# Designing a minibinder against a Cryobacterium gelidum acyltransferase

The starting design is a 78-residue minibinder that lays two helices against a helical patch of an acyltransferase from Cryobacterium gelidum and pairs a short strand with a target strand.

Target sequence: MLCPIHSWRIQSLKLFGAEIGPGVTVYHGLKARGARRISIGARTSIGDAATLDGRGGLSIGKDVNFSSEVQVWTAQHDWKSADFAYSDAPVRIGDRCWLGPRVIVLPGTTIGEGTVVAAGAVAKGNLEPFCLYGGVPAKKLGERPRNIDYQLDGSRSKLWWW

Starting design: SDDEDETPEEKAARVKRALKPLGNLKKILPQTIKMLLKSGKFTLAEVRLIKAMGEQFLEDGKKLIKNGNLSDADITLV

In silico complex, binder last:
Amino acid sequence: MLCPIHSWRIQSLKLFGAEIGPGVTVYHGLKARGARRISIGARTSIGDAATLDGRGGLSIGKDVNFSSEVQVWTAQHDWKSADFAYSDAPVRIGDRCWLGPRVIVLPGTTIGEGTVVAAGAVAKGNLEPFCLYGGVPAKKLGERPRNIDYQLDGSRSKLWWW
Amino acid sequence: SDDEDETPEEKAARVKRALKPLGNLKKILPQTIKMLLKSGKFTLAEVRLIKAMGEQFLEDGKKLIKNGNLSDADITLV
Repeated sequence: MLCPIHSWRIQSLKLFGAEIGPGVTVYHGLKARGARRISIGARTSIGDAATLDGRGGLSIGKDVNFSSEVQVWTAQHDWKSADFAYSDAPVRIGDRCWLGPRVIVLPGTTIGEGTVVAAGAVAKGNLEPFCLYGGVPAKKLGERPRNIDYQLDGSRSKLWWW
Repeated sequence: SDDEDETPEEKAARVKRALKPLGNLKKILPQTIKMLLKSGKFTLAEVRLIKAMGEQFLEDGKKLIKNGNLSDADITLV
């Protein structure tokens, strides 16, 4: 039986149109926009105080781990526009990615399967799969084994207020 | 990515999909309140506030379904 507060968070996202796979865990403090354009794959864990902006389309794969305070933005204003015009672009995060604490993902970013984004990095553009990225803006720092095929355990937390 | 791009059929399907999670939330709220009271970790005032907040959230959800509203609303999940 899932803890009621975790079920409450999942059902609330679904109420607003998000597609949520089985075994997903959402910790406290999530802020979401455009939930009807958000999809989250099976067993993914969203750490506390995350921001998920789906206004431009947000796809998060299965077995992804967000540490605390990760922000994903899919909308912004165009800095080149004389009118401060609204702009959006989709974000896609592949399976088995790990985003460290306080990572910020910018509109239009793709993060390939199995890639790790180091704590505090700002990700923009196309991040290659099975790599380590870090920094502001994030740069490739190294490569990971391509045989990464783990599944996250969605049975976390007996403390129903987390 | 304007809500106006969604056809009436797509909107109706999305609203219909909202009925199940709304029903689940209606069941979860009283279970949560019962567990808060049983835990002994919260005052009656705190439990009453949490209950009121949950009921308001459910009422807002019912309005979204009735009005067929395409929600780009900001959601905070505590």

The binder's helices gather around target Trp8, Gln11, Leu15 and Phe16, its strand runs beside target Gly29 to Ala32, and acidic loop residues meet target Arg33 and Arg36. All structures and outcomes here are computed, not measured, and real binding may differ.

Each mutant is made from, and compared with, the parent sequence, meaning the best design so far.

## 1. Methionine in place of Leu25

Binder Leu25, in the first helix, rests against target Trp8, Gln11 and Leu15. Would methionine here improve the design?

Prediction: No, a setback. The binder can no longer be placed with confidence. Leucine's compact, branched shape may suit this site better than a longer, flexible chain.

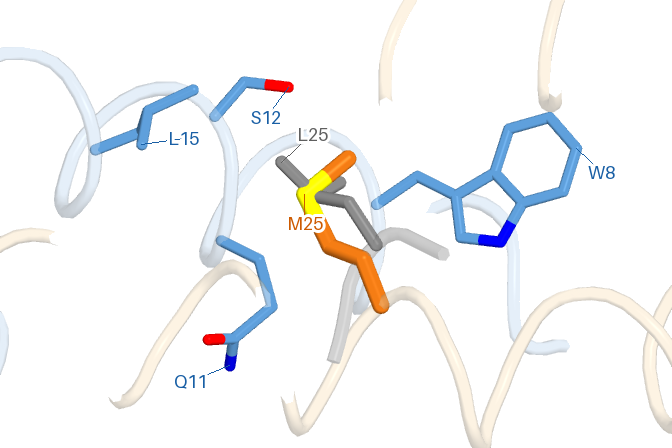
Methionine (orange) in place of binder Leu25 (gray), with target Trp8, Gln11, Ser12 and Leu15 (blue). Each close-up shows one of several predicted models, with close polar atoms joined by dashes; only those that persist from model to model count as bonds in the text.

## 2. Tyrosine in place of Phe42

Binder Phe42, in a loop, touches target Trp160. Would tyrosine make a stronger or a weaker candidate?

Prediction: Neither; it seems equivalent, and the parent stays. Tyr42 finds no lasting partner, which suggests that the Trp160 contact matters little.

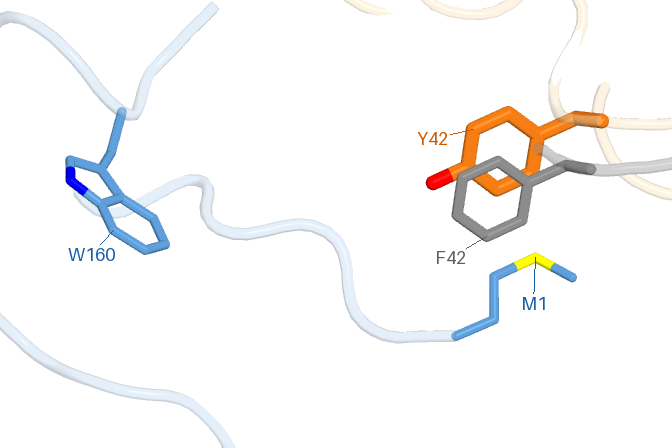
Tyrosine in place of Phe42, with target Met1 and Trp160.

## 3. Glutamine in place of Leu22, phenylalanine in place of Leu58, leucine in place of Ile65

In the binder's helices, Leu22 and Ile65 touch target Leu15, while Leu58 touches target Trp8. Is this mutant worse at binding than the parent sequence?

Prediction: Yes, far worse, with no reliable binding position. Added polarity beside Leu15 or bulk beside Trp8 could disturb the packing, but the replacements cannot be judged separately.

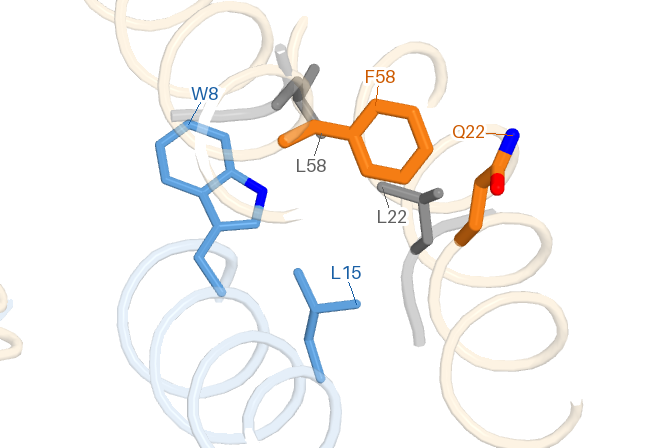
Glutamine in place of Leu22 and phenylalanine in place of Leu58, with target Trp8 and Leu15.

## 4. Tyrosine in place of Asp72

Binder Asp72, in a loop, only grazes target Gly34. What would you expect from tyrosine here?

Prediction: Expect roughly unchanged binding, so the parent stays. Tyr72 makes no consistent contact, and its ring apparently finds nothing useful to cover.

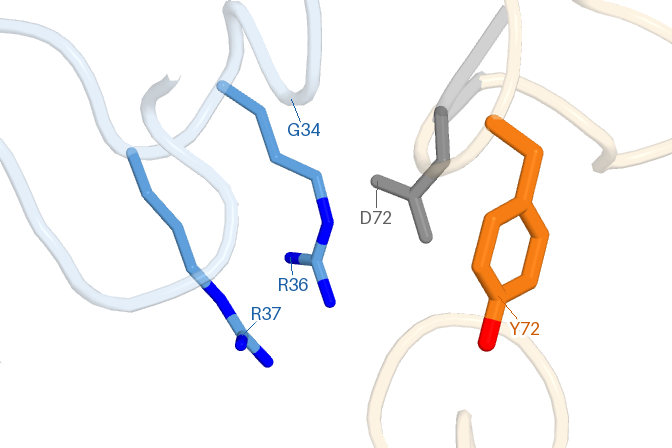
Tyrosine in place of Asp72, with target Gly34, Arg36 and Arg37.

## 5. Aspartate in place of Pro21

Binder Pro21, in the first helix, sits against target Gln11, Lys14 and Leu15. Would switching to aspartate improve the design?

Prediction: No, a large setback. The binder's placement becomes uncertain. Burying a charge beside Leu15 may cost more than any attraction to Lys14 repays.

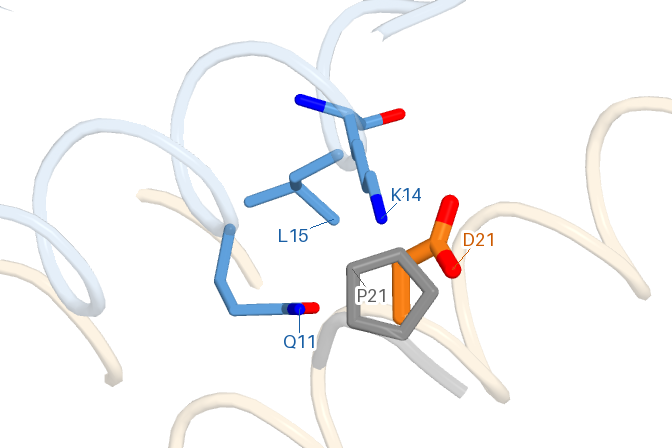
Aspartate in place of Pro21, with target Gln11, Lys14 and Leu15.

## 6. Isoleucine in place of Leu77

Leu77, in the binder's strand, touches target Arg9, Leu13 and Leu30, and forms backbone hydrogen bonds with Gly29 and Leu30. Would isoleucine make a stronger or a weaker candidate?

Prediction: Neither, it seems, and leucine stays. Ile77 keeps the same partners, probably because it is similarly hydrophobic and the strand pairing relies on the backbone.

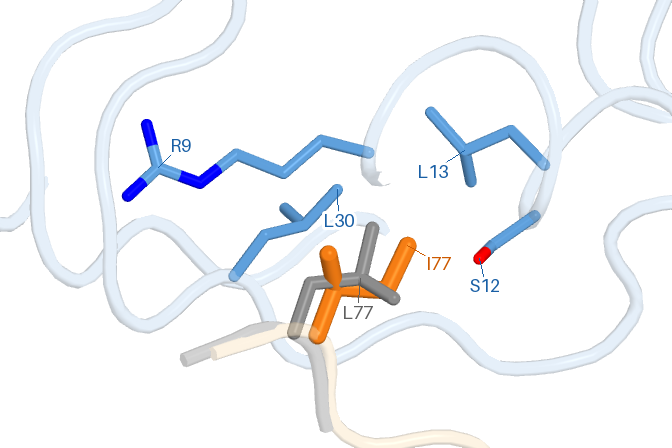
Isoleucine in place of Leu77, with target Arg9, Ser12, Leu13 and Leu30.

## 7. Leucine in place of Pro21

The ring of binder Pro21 meets target Gln11, Lys14 and Leu15. Is a leucine mutant worse at binding than the parent sequence?

Prediction: Yes, it is worse. Leu21 reaches the same residues, while contacts shift elsewhere, including binder Arg14 leaving target Arg36. The contacts give no clear explanation; proline's compactness or its effect on helix shape may matter.

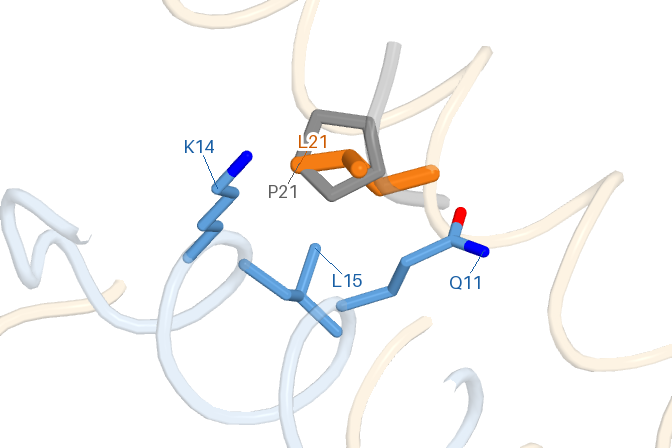
Leucine in place of Pro21, with target Gln11, Lys14 and Leu15.

## 8. Valine in place of Leu25, phenylalanine in place of Leu29, aspartate in place of Gly61

Binder Leu25 touches target Trp8, Gln11 and Leu15. Binder Leu29 also meets Trp8, and Gly61, in the second helix, brushes Leu15. What would you expect from replacing all three?

Prediction: Expect much weaker binding, with no dependable placement. Reshaped packing around Trp8 and a new charge near Leu15 are both plausible causes, though neither is isolated.

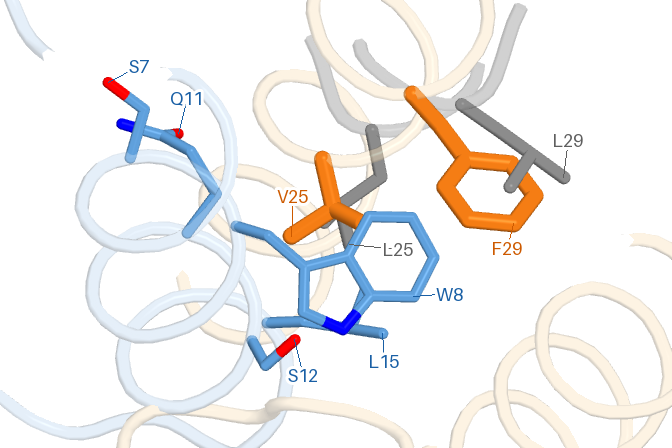
Valine in place of Leu25 and phenylalanine in place of Leu29, laid onto the earlier design's pose, with target Ser7, Trp8, Gln11, Ser12 and Leu15.

## 9. Methionine in place of Thr76

Thr76, in the binder's strand, lies against target Lys31. Would methionine improve the design?

Prediction: No, it is a lateral change and is not kept. Met76 also lies against Lys31, suggesting that this position tolerates different side chains.

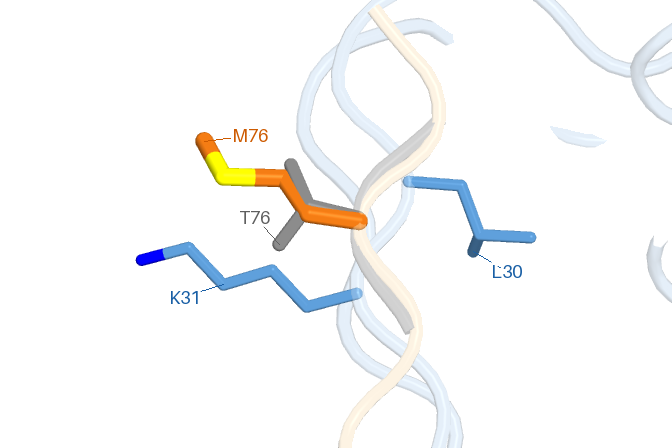
Methionine in place of Thr76, with target Leu30 and Lys31.

## 10. Asparagine in place of Pro21

Binder Pro21 nestles among target Gln11, Lys14 and Leu15. Would uncharged, polar asparagine make a stronger or a weaker candidate?

Prediction: Much weaker, it seems, and no convincing arrangement emerges. Charge alone therefore seems unlikely to explain the aspartate result. With leucine also falling short, the site appears to favor both proline's nonpolar surface and its shape.

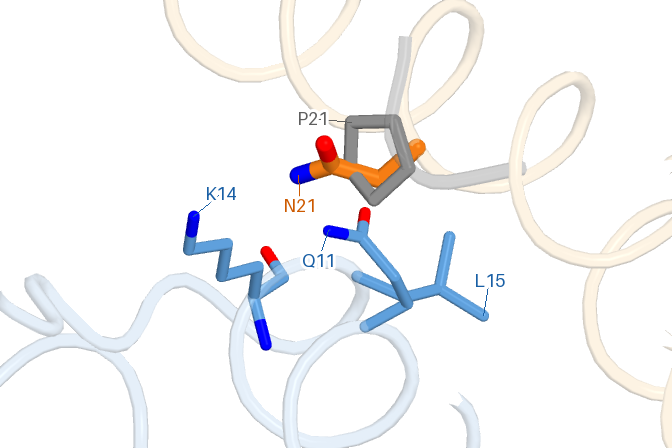
Asparagine in place of Pro21, with target Gln11, Lys14 and Leu15.

## 11. Valine in place of Ala73

Binder Ala73, in the loop before the strand, lightly brushes target Ala32 and Arg33. Is a valine mutant worse at binding than the parent sequence?

Prediction: No, it is better, and it becomes the parent. Val73 reaches target Phe16, and binder Asp5 gains salt bridges to target Arg36 and Arg37. The larger hydrophobic side chain probably helps by covering more of the aromatic ring.

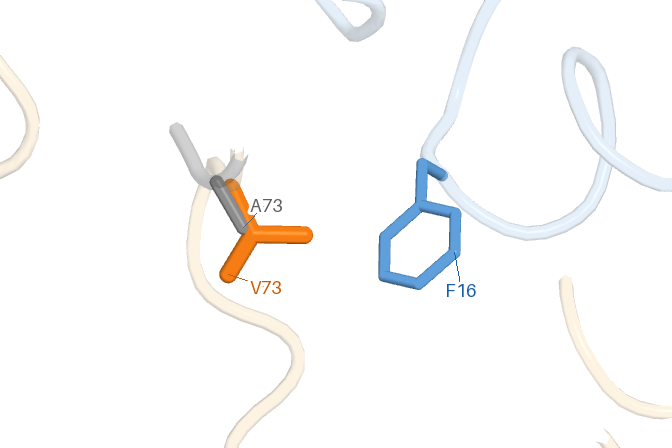
Valine in place of Ala73, with target Phe16.

## 12. Histidine in place of Val15, tyrosine in place of Phe57, arginine in place of Thr76

Binder Val15 has no regular target partner. Phe57, in the second helix, touches target Trp8, Ser12, Leu15 and Phe16, and binder Thr76 touches target Lys31. What would you expect from these replacements?

Prediction: Expect stronger binding, probably; all three enter the parent. Tyr57 stays against Trp8 and hydrogen bonds to Ser12, while His15 makes no lasting contact and Arg76 only skims target Leu30 and Lys31. Tyrosine's hydroxyl is a plausible source of the gain, but its contribution is not isolated.

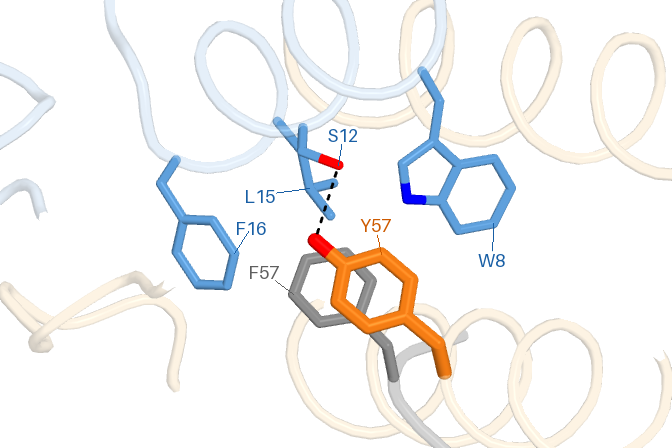
Tyrosine in place of Phe57, with target Trp8, Ser12, Leu15 and Phe16.

## 13. Alanine in place of Asp60

Binder Asp60, in the second helix, makes no sustained contact with the target. Would alanine improve the design?

Prediction: No, a large setback. Ala60 grazes target Phe16. Some contacts form elsewhere, but binder Tyr57 loses its bond to target Ser12, and binder Pro21 and Leu29 part from target Gln11 and Trp8, respectively. Aspartate may help position the helices indirectly.

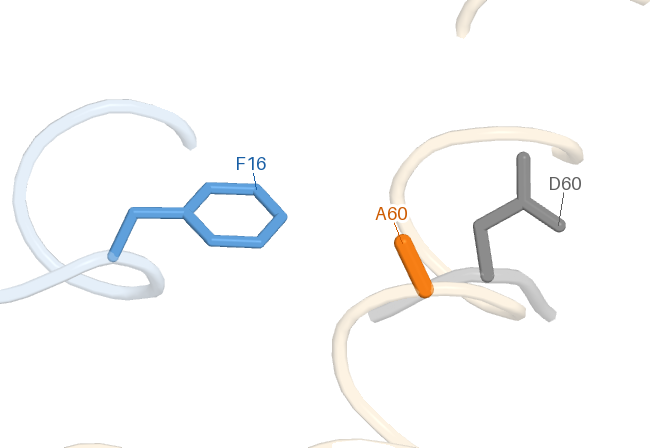
Alanine in place of Asp60, with the old binder laid onto the new pose beside target Phe16.

## 14. Alanine in place of Lys27 and Gln31, phenylalanine in place of Tyr57

Binder Lys27 has no consistent partner, and Gln31 touches target Pro4. Binder Tyr57 meets target Trp8 and hydrogen bonds to Ser12. Would this mutant be a stronger or a weaker candidate?

Prediction: Weaker, it seems. Ala27 remains unengaged, Ala31 scarcely reaches Pro4, and Phe57 touches target Trp8, Leu15 and Phe16 without the Ser12 bond. This fits a useful role for the hydroxyl, although the alanines could also be responsible.

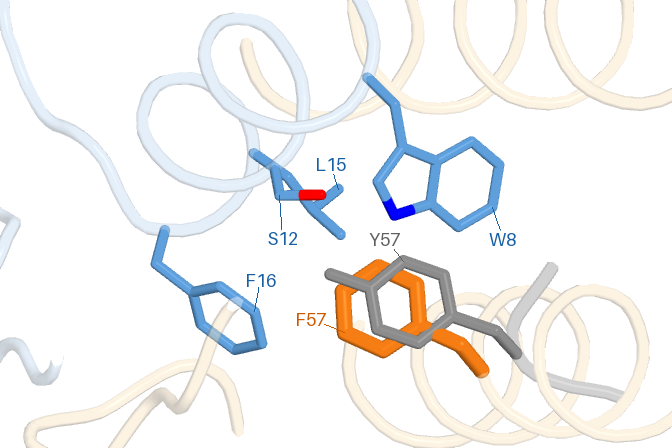
Phenylalanine in place of Tyr57, with target Trp8, Ser12, Leu15 and Phe16.

## 15. Glutamate in place of Asp3, isoleucine in place of Ala18, glutamine in place of Leu64

In the parent, binder Asp3 has no stable target contact, while Ala18 and Leu64 touch target Leu15 and Phe16, respectively. Is this mutant worse at binding?

Prediction: Yes, far worse. Glu3 brushes target Arg36, Ile18 stays on Leu15, and Gln64 trades Phe16 for a hydrogen bond to the Leu15 backbone. Binder Tyr57 and Glu6 lose their bonds to target Ser12 and Arg36. Lost hydrophobic cover or crowding by isoleucine could each contribute.

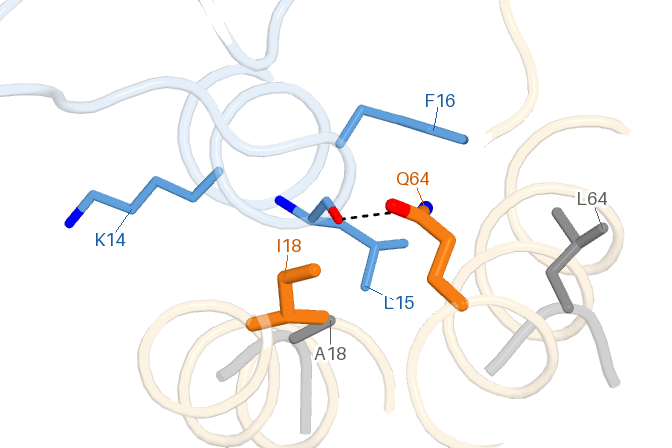
Isoleucine in place of Ala18 and glutamine in place of Leu64, with target Lys14, Leu15 and Phe16.

## 16. Threonine in place of Glu6, lysine in place of Ile28 and Leu77

Binder Glu6 forms a salt bridge with target Arg36. Binder Ile28 touches target Pro4, Ser7 and Trp8, and Leu77, in the binder's paired strand, touches target Arg9, Ser12, Leu13 and Leu30. What would you expect from this mutant?

Prediction: Expect much weaker binding, with no trustworthy placement. The mutant removes a salt bridge and puts positive charges into largely nonpolar sites, one beside Arg9. Any of these might do the damage.

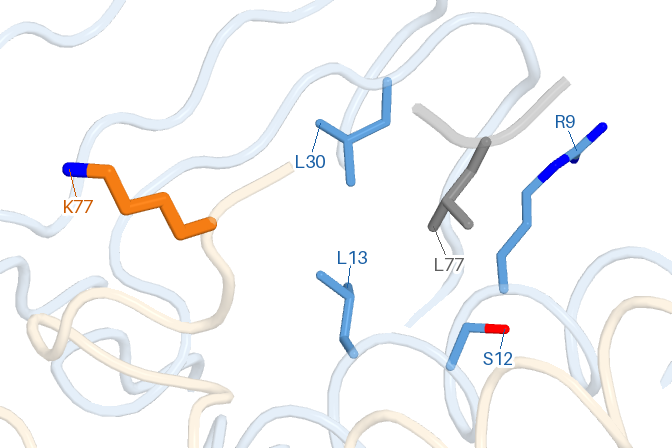
Lysine in place of Leu77, laid onto the earlier design's pose, with target Arg9, Ser12, Leu13 and Leu30.

## 17. Phenylalanine in place of Leu25

Binder Leu25 now rests against target Trp8 and Gln11. Would phenylalanine improve the design?

Prediction: No, a large setback. Phe25 keeps only Trp8. Binder Ile28 leaves target Pro4, binder Leu58 leaves Trp8, and the hydrogen bond to target Ser12 disappears. The ring probably displaces its neighbors; as with methionine, being hydrophobic seems insufficient here.

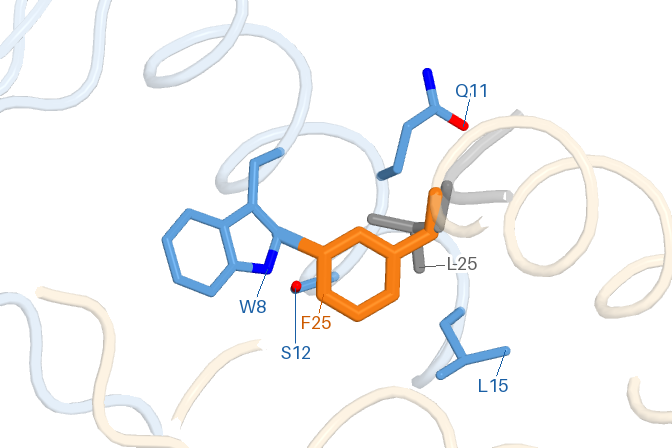
Phenylalanine in place of Leu25, with target Trp8, Gln11, Ser12 and Leu15.

## What this target wants from a binder

The best design is mutant 12: SDDEDETPEEKAARHKRALKPLGNLKKILPQTIKMLLKSGKFTLAEVRLIKAMGEQYLEDGKKLIKNGNLSDVDIRLV

It carries His15, Tyr57, Val73 and Arg76, and is predicted to bind far better than the starting design, with a confidently modelled interface.

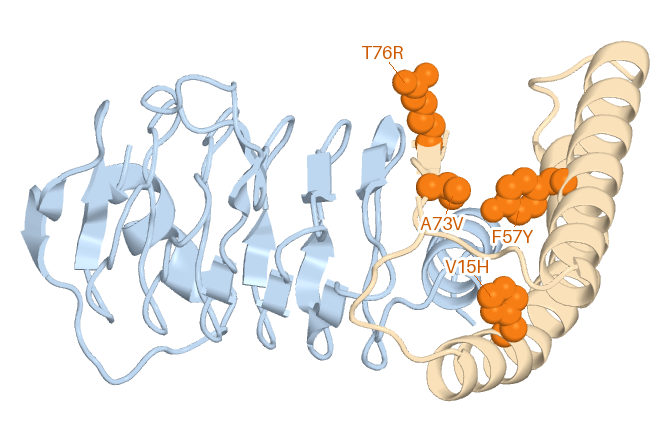
The final complex, with the target pale blue, the binder pale orange and side chains that differ from the start as orange spheres.

The predictions favor closely fitted nonpolar side chains around target Trp8, Leu15 and Phe16. Binder Pro21 and Leu25 outperform every alternative tried, and valine at position 73, reaching Phe16, is the only replacement that helps on its own. Binder Ile28, Leu29, Leu58, Leu64 and Ile65 extend this surface, though they are changed only in combinations.

Among polar contacts, the predictions appear to favor tyrosine at binder position 57, with its ring on target Trp8 and a hydrogen bond to Ser12. Several poorer mutants lose that bond, but none isolates it. The best design also pairs its strand through Ile75 and Leu77, where isoleucine serves about as well as leucine, and sets acidic Asp5, Glu6, Asp72 and Asp74 against the target's Arg33, Arg36 and Arg37.

Binder positions 42, 72 and 76 tolerate the single replacements tried. The predictions argue against polar residues at position 21, longer or bulkier ones at 25 and, less certainly, new charges within the hydrophobic interface. They also favor keeping Asp60, a reminder that a residue without steady target contact is not necessarily free to change.